Target: Small ribosomal subunit protein eS17 from a Nitrososphaerota archaeon; the sequence may be one domain of it.

Target sequence: MILNRVKKHSTELLNKYPDKFNVDFQQNKKIIDEIAKVRSKELRNQIAGYIASYINKQTKEQNKKIEEDIDQT

Starting nanobody, numbered sequentially along the chain: DVQLVESGGGSVQAGGSLRLSCAASGRISNYNYMAWFRQAPGKEREFVVAINMVDGTTSYADSVKGRFTISVDNAKDTVYLQMNSLKPEDTAVYYCAAIKLVGLGGRLKYYWGLGTQVTVSS

A model of the two together, with the target as the first chain:
Amino acid sequence: MILNRVKKHSTELLNKYPDKFNVDFQQNKKIIDEIAKVRSKELRNQIAGYIASYINKQTKEQNKKIEEDIDQT
Amino acid sequence: DVQLVESGGGSVQAGGSLRLSCAASGRISNYNYMAWFRQAPGKEREFVVAINMVDGTTSYADSVKGRFTISVDNAKDTVYLQMNSLKPEDTAVYYCAAIKLVGLGGRLKYYWGLGTQVTVSS
Repeated sequence: MILNRVKKHSTELLNKYPDKFNVDFQQNKKIIDEIAKVRSKELRNQIAGYIASYINKQTKEQNKKIEEDIDQT
Repeated sequence: DVQLVESGGGSVQAGGSLRLSCAASGRISNYNYMAWFRQAPGKEREFVVAINMVDGTTSYADSVKGRFTISVDNAKDTVYLQMNSLKPEDTAVYYCAAIKLVGLGGRLKYYWGLGTQVTVSS
């Protein structure tokens, strides 16, 4: 069950560090450990999982956009 | 930031084949897409093909469907473009791109290679 707390922290991290995260859950765990002080290992894992899932969903939604758009720098 | 270096370009007669390589300085599996674009003299850069690194689906520009094939080797962090049945219209500088979703709202950041020239003679 995803808590509002997990979503809120994940959104804050994506806003603050927009280019730090990627599709890989294991890398996202390491990234969170480097940039945030999350007291609970369980909460850190939930945040890492939420971010990976969000990126995966956005990737699927973007497939058509890449065909039509060549530069968004 | 990833660095991308293309190779395998050159001159070929119409109907010929070339295979382009794109060597990455980092893990290509960390990116949402790997792609090839091309730019002919005096024209805007145009999409050729992309591979979704999450689910493996591919998308080709209509002008290259059936002739070009993208593939990846995750172990070598290398992307390939097999180009068959080449036409003079395929003459361009070919660019490899790594594409990453950044932040919220589906924004994309592109990391471009240096490009490799492909010339197709009649």

The structures and effects described here are computed by a structure prediction model, not measured, and real binding may differ.

The first mutant combines N30S and Y33H in CDR1 with L108R in CDR3. Computed binding goes up by a large margin, and all three replacements are carried forward. The starting nanobody has no reliable predicted placement, so its old contacts cannot be compared. In the new model, binder S30 rests against target N22, while H33 hydrogen-bonds to N63 and the backbone of T59. R108 forms a salt bridge with D69 and a hydrogen bond to Q62. The opposite charges of R108 and D69 probably help, but the three effects cannot be separated.

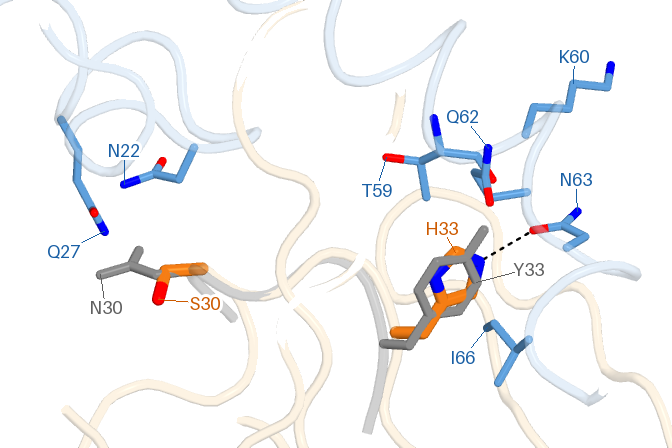
Close-up of Y33H and N30S, with old side chains gray, new ones orange and target residues blue, among them N22, T59, Q62 and N63. In every panel, a dashed line is a polar contact in that particular model; a bond that most other predictions lack is treated as absent in the text.

The next mutant carries N32A in CDR1 and I99V and Y110A in CDR3. Together they are expected to help greatly, and they join the parent sequence. N32 gives up a hydrogen bond to target T59, though A32 still touches that residue. V99 keeps I66 and adds I70. Y110 loses its side-chain hydrogen bonds to the backbone of I66 and D69, yet A110 stays against I70 and D71. Elsewhere, L104 gains T11 and R108 gains I70. Perhaps the smaller side chains allow a closer fit; the contacts alone do not prove it.

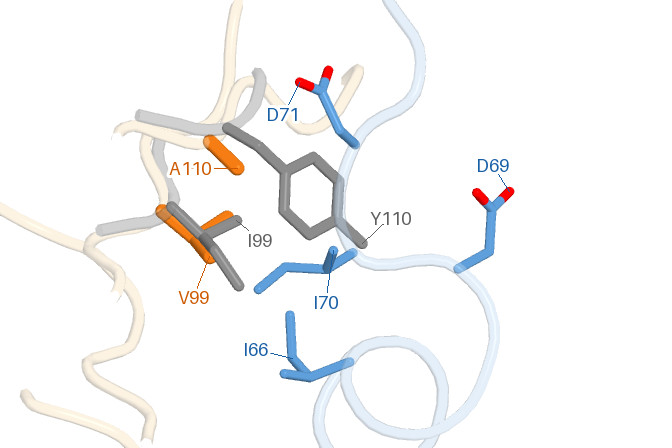
Close-up of Y110A and I99V, with target residues I66, D69, I70 and D71.

Another mutant has V54A in CDR2 plus V102F and L104G in CDR3. Computed binding goes down sharply, so the parent sequence is unchanged. There, V54 lies against target V23 and N56, V102 against P18 and D19, and L104 against T11 and L14. The mutant has no dependable placement, so its contacts cannot be read. L104G removes a whole greasy side chain, a likely part of the loss, but the blame cannot be divided.

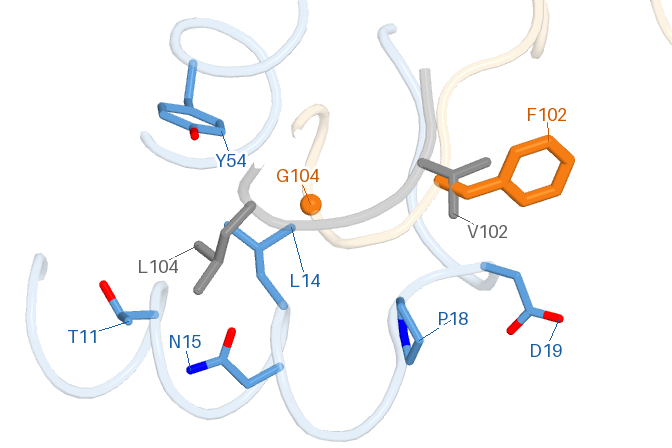
Close-up of L104G and V102F, with target residues T11, L14, P18, D19 and Y54.

S59F in CDR2 is now paired with R108L in CDR3. The pair is expected to hurt badly, and neither replacement is kept. In the parent sequence S59 hydrogen-bonds to target E67, and R108 holds D69 by a salt bridge while also bonding to Q62 and Q72. The model places the mutant nowhere with confidence. Leucine has no charge to offer D69, which may explain some of the drop; the share due to S59F is unknown.

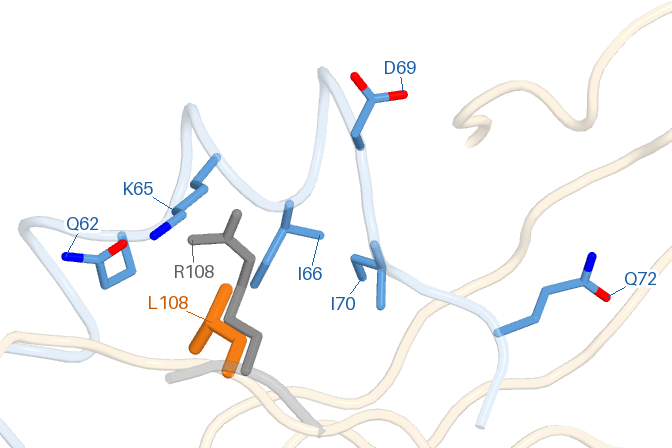
Close-up of R108L, with target residues Q62, K65, D69, I70 and Q72.

T57A in CDR2 and R108Y in CDR3 make up the next mutant. Computed binding again falls a long way, leaving the parent sequence in place. Residue 57 has only a slight contact with target N63 before and after. Y108 hydrogen-bonds to the backbone of Q62 and lies against I66 and D69, but the salt bridge to D69 and the bonds to Q72 are gone. Tyrosine is polar but uncharged, so it probably cannot replace arginine beside an acidic residue. H33 also loses its bond to the backbone of T59.

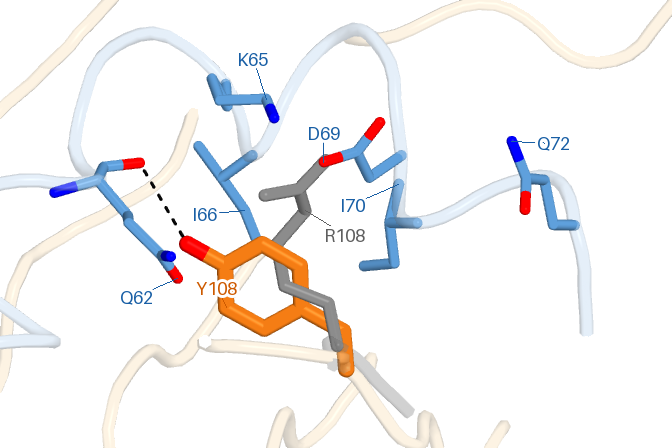
Close-up of R108Y, with target residues Q62, I66, D69 and Q72.

This mutant changes S30N and A32L in CDR1 and V99L in CDR3. The set is expected to hurt badly, and the parent sequence stands. Its S30 touches target N22, A32 touches T59, and V99 sits against I66 and I70. None of these contacts can be traced in the mutant, which lacks a trustworthy placement. Leucine is bulkier than alanine or valine, so crowding is possible, though the model cannot confirm it.

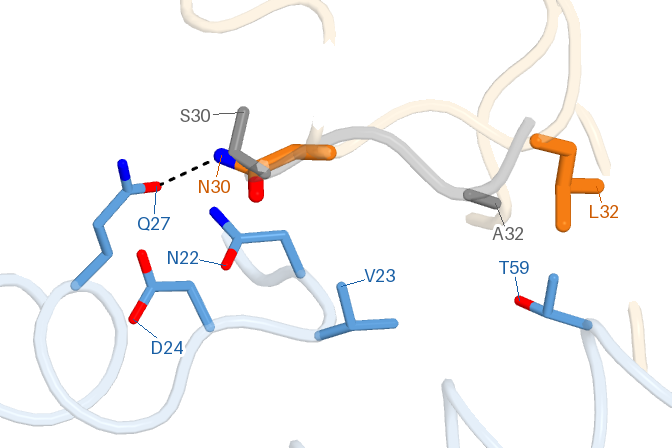
Close-up of S30N and A32L, with target residues N22, V23, D24 and T59.

H33F in CDR1 is combined with R108L and A110Y in CDR3. Computed binding drops steeply; nothing is carried forward. F33 still lies against target T59, Q62, N63 and I66, but both hydrogen bonds made by H33 vanish. L108 makes only slight contact with Q62 and I66. Y110 gains a bond to the backbone of D69, while a new salt bridge joins K109 to D19. These gains evidently do not compensate, perhaps because the charge at 108 is missing.

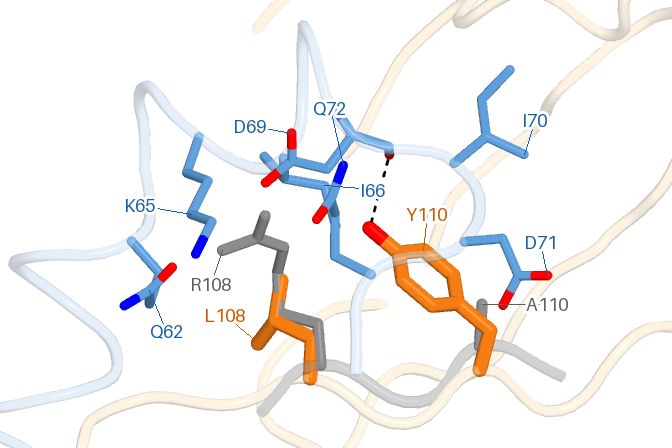
Close-up of R108L and A110Y, with target residues Q62, I66, D69, I70 and D71.

N52Q in CDR2 comes with K100M and K109Y in CDR3. The trio is expected to hurt by a wide margin, so the parent sequence remains. There, N52 hydrogen-bonds to target N63, K100 bonds to the backbone of D19, and K109 lies against T73. With no credible placement for the mutant, their fates are unknown. Glutamine keeps the amide of asparagine but is longer, and methionine loses lysine's charge; either could matter.

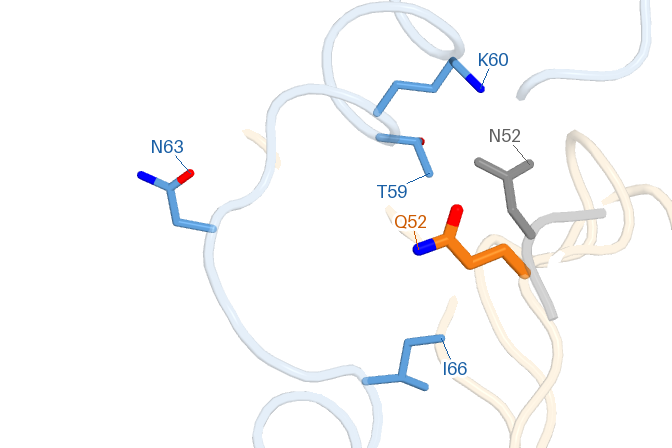
Close-up of N52Q, with target residues T59, K60, N63 and I66.

S30A in CDR1 is tested with L101T and R108H in CDR3. Computed binding goes down heavily, and the parent sequence is retained. Its L101 covers target I55, Q58, T59 and Q62, S30 meets N22, and R108 pairs with D69. The mutant yields no placement worth reading. Threonine is smaller and more polar than leucine, and histidine is less reliably charged than arginine, so both may weaken the fit.

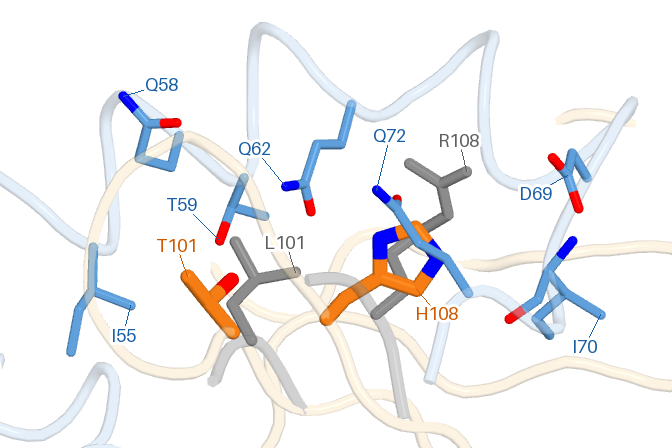
Close-up of R108H and L101T, with target residues I55, Q58, Q62, D69 and Q72.

T57S in CDR2 and G106M in CDR3 are tried together. The pair is expected to help, by a clear but not large step, and both replacements enter the parent sequence. Residue 57 keeps its slight contact with target N63. M106 adds contacts with Y54, I55 and Q58, while its backbone still hydrogen-bonds to Q62. The new nonpolar side chain is the likelier source of the gain, though T57S is not tested apart. V102 loses P18 and L101 loses I55.

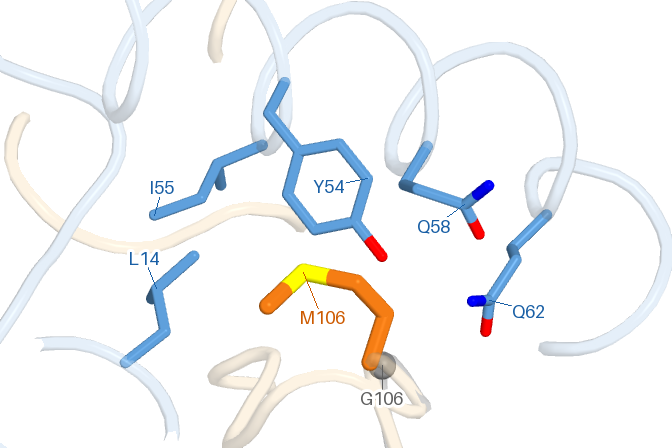
Close-up of G106M, with target residues L14, Y54, I55, Q58 and Q62.

H33F in CDR1 joins L104P and M106G in CDR3. Computed binding sinks far below that of the parent sequence, which stays. F33 holds its contacts with target T59, N63 and I66 but makes no hydrogen bonds. P104 no longer touches T11, L14 or N15, though its backbone bonds to Y54 and Q58. G106 keeps only the backbone bond to Q62. Lost nonpolar surface at 104 and 106 probably contributes, alongside the lost polarity at 33.

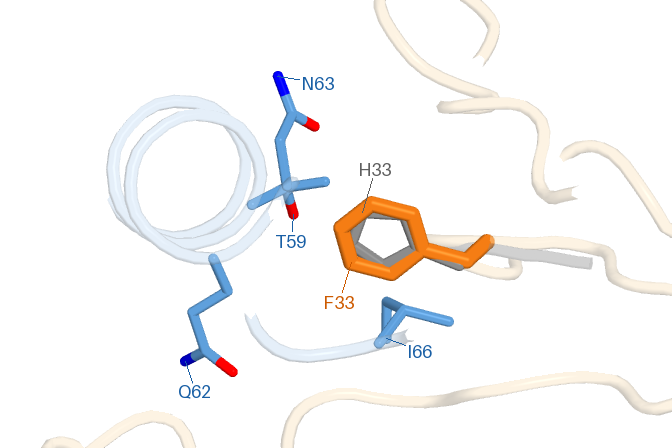
Close-up of H33F, with target residues T59, Q62, N63 and I66.

The next mutant holds M106L, R108L and A110Y, all in CDR3. It is expected to hurt severely, and none of the three is kept. L106 still lies against target Y54, I55 and Q58, but its backbone bond to Q62 disappears. L108 rests on Q62, K65 and I66 without the salt bridge to D69. Y110 shifts from I70 and D71 to Q72, and H33 loses its hydrogen bonds. The missing charge at 108 is one plausible cause among several.

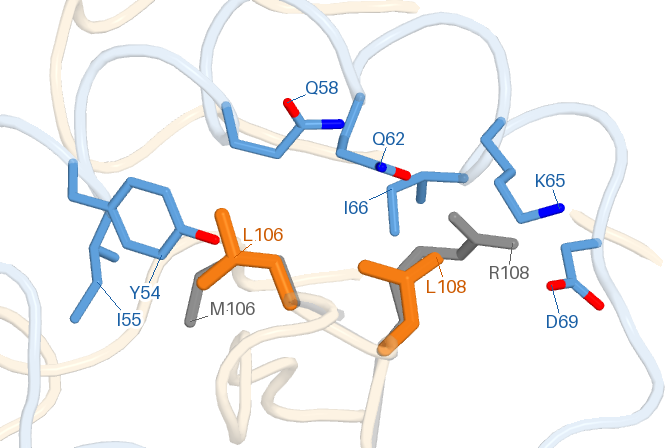
Close-up of R108L and M106L, with target residues Y54, I55, Q58, Q62 and D69.

H33F in CDR1 and R108L in CDR3 now appear as a pair. Computed binding goes down by a large amount, and the parent sequence holds. F33 stays against target T59, N63 and I66 but drops both hydrogen bonds. L108 touches K65, I66 and D69, and its backbone bonds to D71, yet the salt bridge is absent. Two nonpolar side chains have replaced two polar ones, which probably costs more than the surviving contacts return.

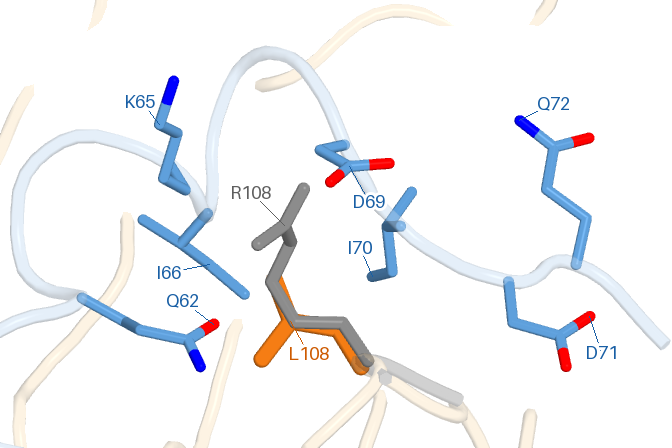
Close-up of R108L, with target residues Q62, K65, D69, I70 and D71.

S30N and A32D in CDR1 accompany R108L in CDR3. The combination is expected to hurt greatly, and the parent sequence is not altered. Its S30 and A32 touch target N22 and T59, and R108 anchors to D69. No firm placement emerges for the mutant. Losing the positive charge at 108 may weaken the hold on D69; what the new negative charge at 32 does cannot be told.

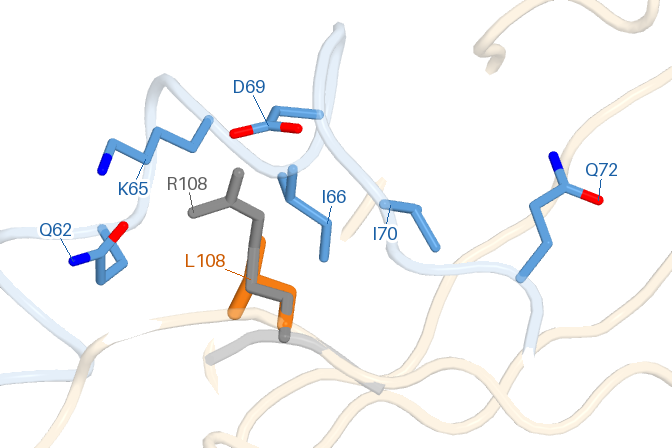
Close-up of R108L, with target residues Q62, K65, I66, D69 and Q72.

Three CDR1 replacements, S30N, A32L and H33F, form another mutant. Computed binding plunges relative to the parent sequence, which is kept. There, S30 meets target N22, A32 meets T59, and H33 bonds to N63 and the backbone of T59. The mutant's placement is too uncertain to show what replaces them. Phenylalanine cannot make histidine's side-chain hydrogen bonds, a likely cost, but the three changes remain entangled.

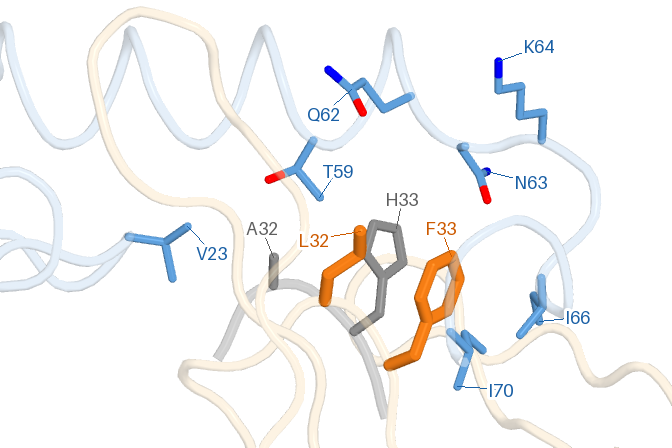
Close-up of H33F and A32L, with target residues T59, Q62, N63 and I66.

S30N in CDR1 is paired with R108L in CDR3. The pair is expected to hurt by a large margin, and the parent sequence stays as it is. N30 still touches target N22, so that contact survives. L108 rests against K65 and I66 but loses the salt bridge to D69 and the bonds to Q62 and Q72. H33, itself unchanged, loses its hydrogen bonds too. The lost charge at 108 is the more likely cause, though S30N is not excluded.

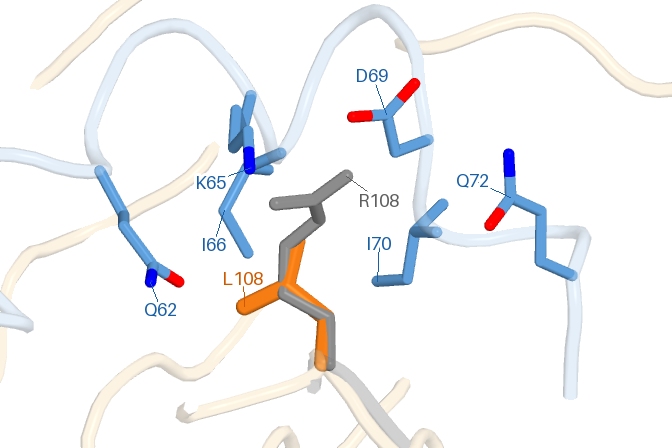
Close-up of R108L, with target residues Q62, K65, I66, D69 and Q72.

The best design is therefore the parent sequence carrying N30S, N32A, Y33H, T57S, I99V, G106M, L108R and Y110A, with computed binding far above that of the starting nanobody.

Best design: DVQLVESGGGSVQAGGSLRLSCAASGRISSYAHMAWFRQAPGKEREFVVAINMVDGSTSYADSVKGRFTISVDNAKDTVYLQMNSLKPEDTAVYYCAAVKLVGLGMRRKAYWGLGTQVTVSS

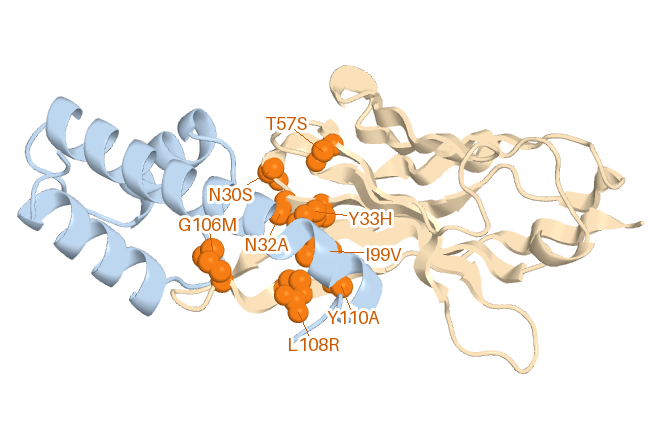
The whole final complex, with the target pale blue, the binder pale orange and the side chains that differ from the start shown as orange spheres.

For this target, the predictions favor a positively charged arginine at binder position 108, facing D69 and flanked by Q62 and Q72. Leucine, tyrosine and histidine there all accompany large predicted losses, though always with other replacements. Position 33 favors histidine, which can hydrogen-bond near T59 and N63; phenylalanine keeps the contact but not the bonds, and fares badly in every combination tried.

The target's T11, L14, Y54, I55 and Q58 appear to want nonpolar side chains, supplied by L101, L104 and M106. Bulk alone is not the rule: V102F belongs to a failing mutant, as does M106L. Small residues seem to suit positions 30, 32, 99 and 110, where S, A, V and A are carried, but no replacement there is tested alone. N52, S59 and K100 offer polar contacts to N63, E67 and the backbone of D19, and mutants that change them do poorly.

What to avoid, on these predictions, is trading the charge at 108 for greasy surface, stripping the nonpolar side chains from CDR3, or adding bulk at the small positions.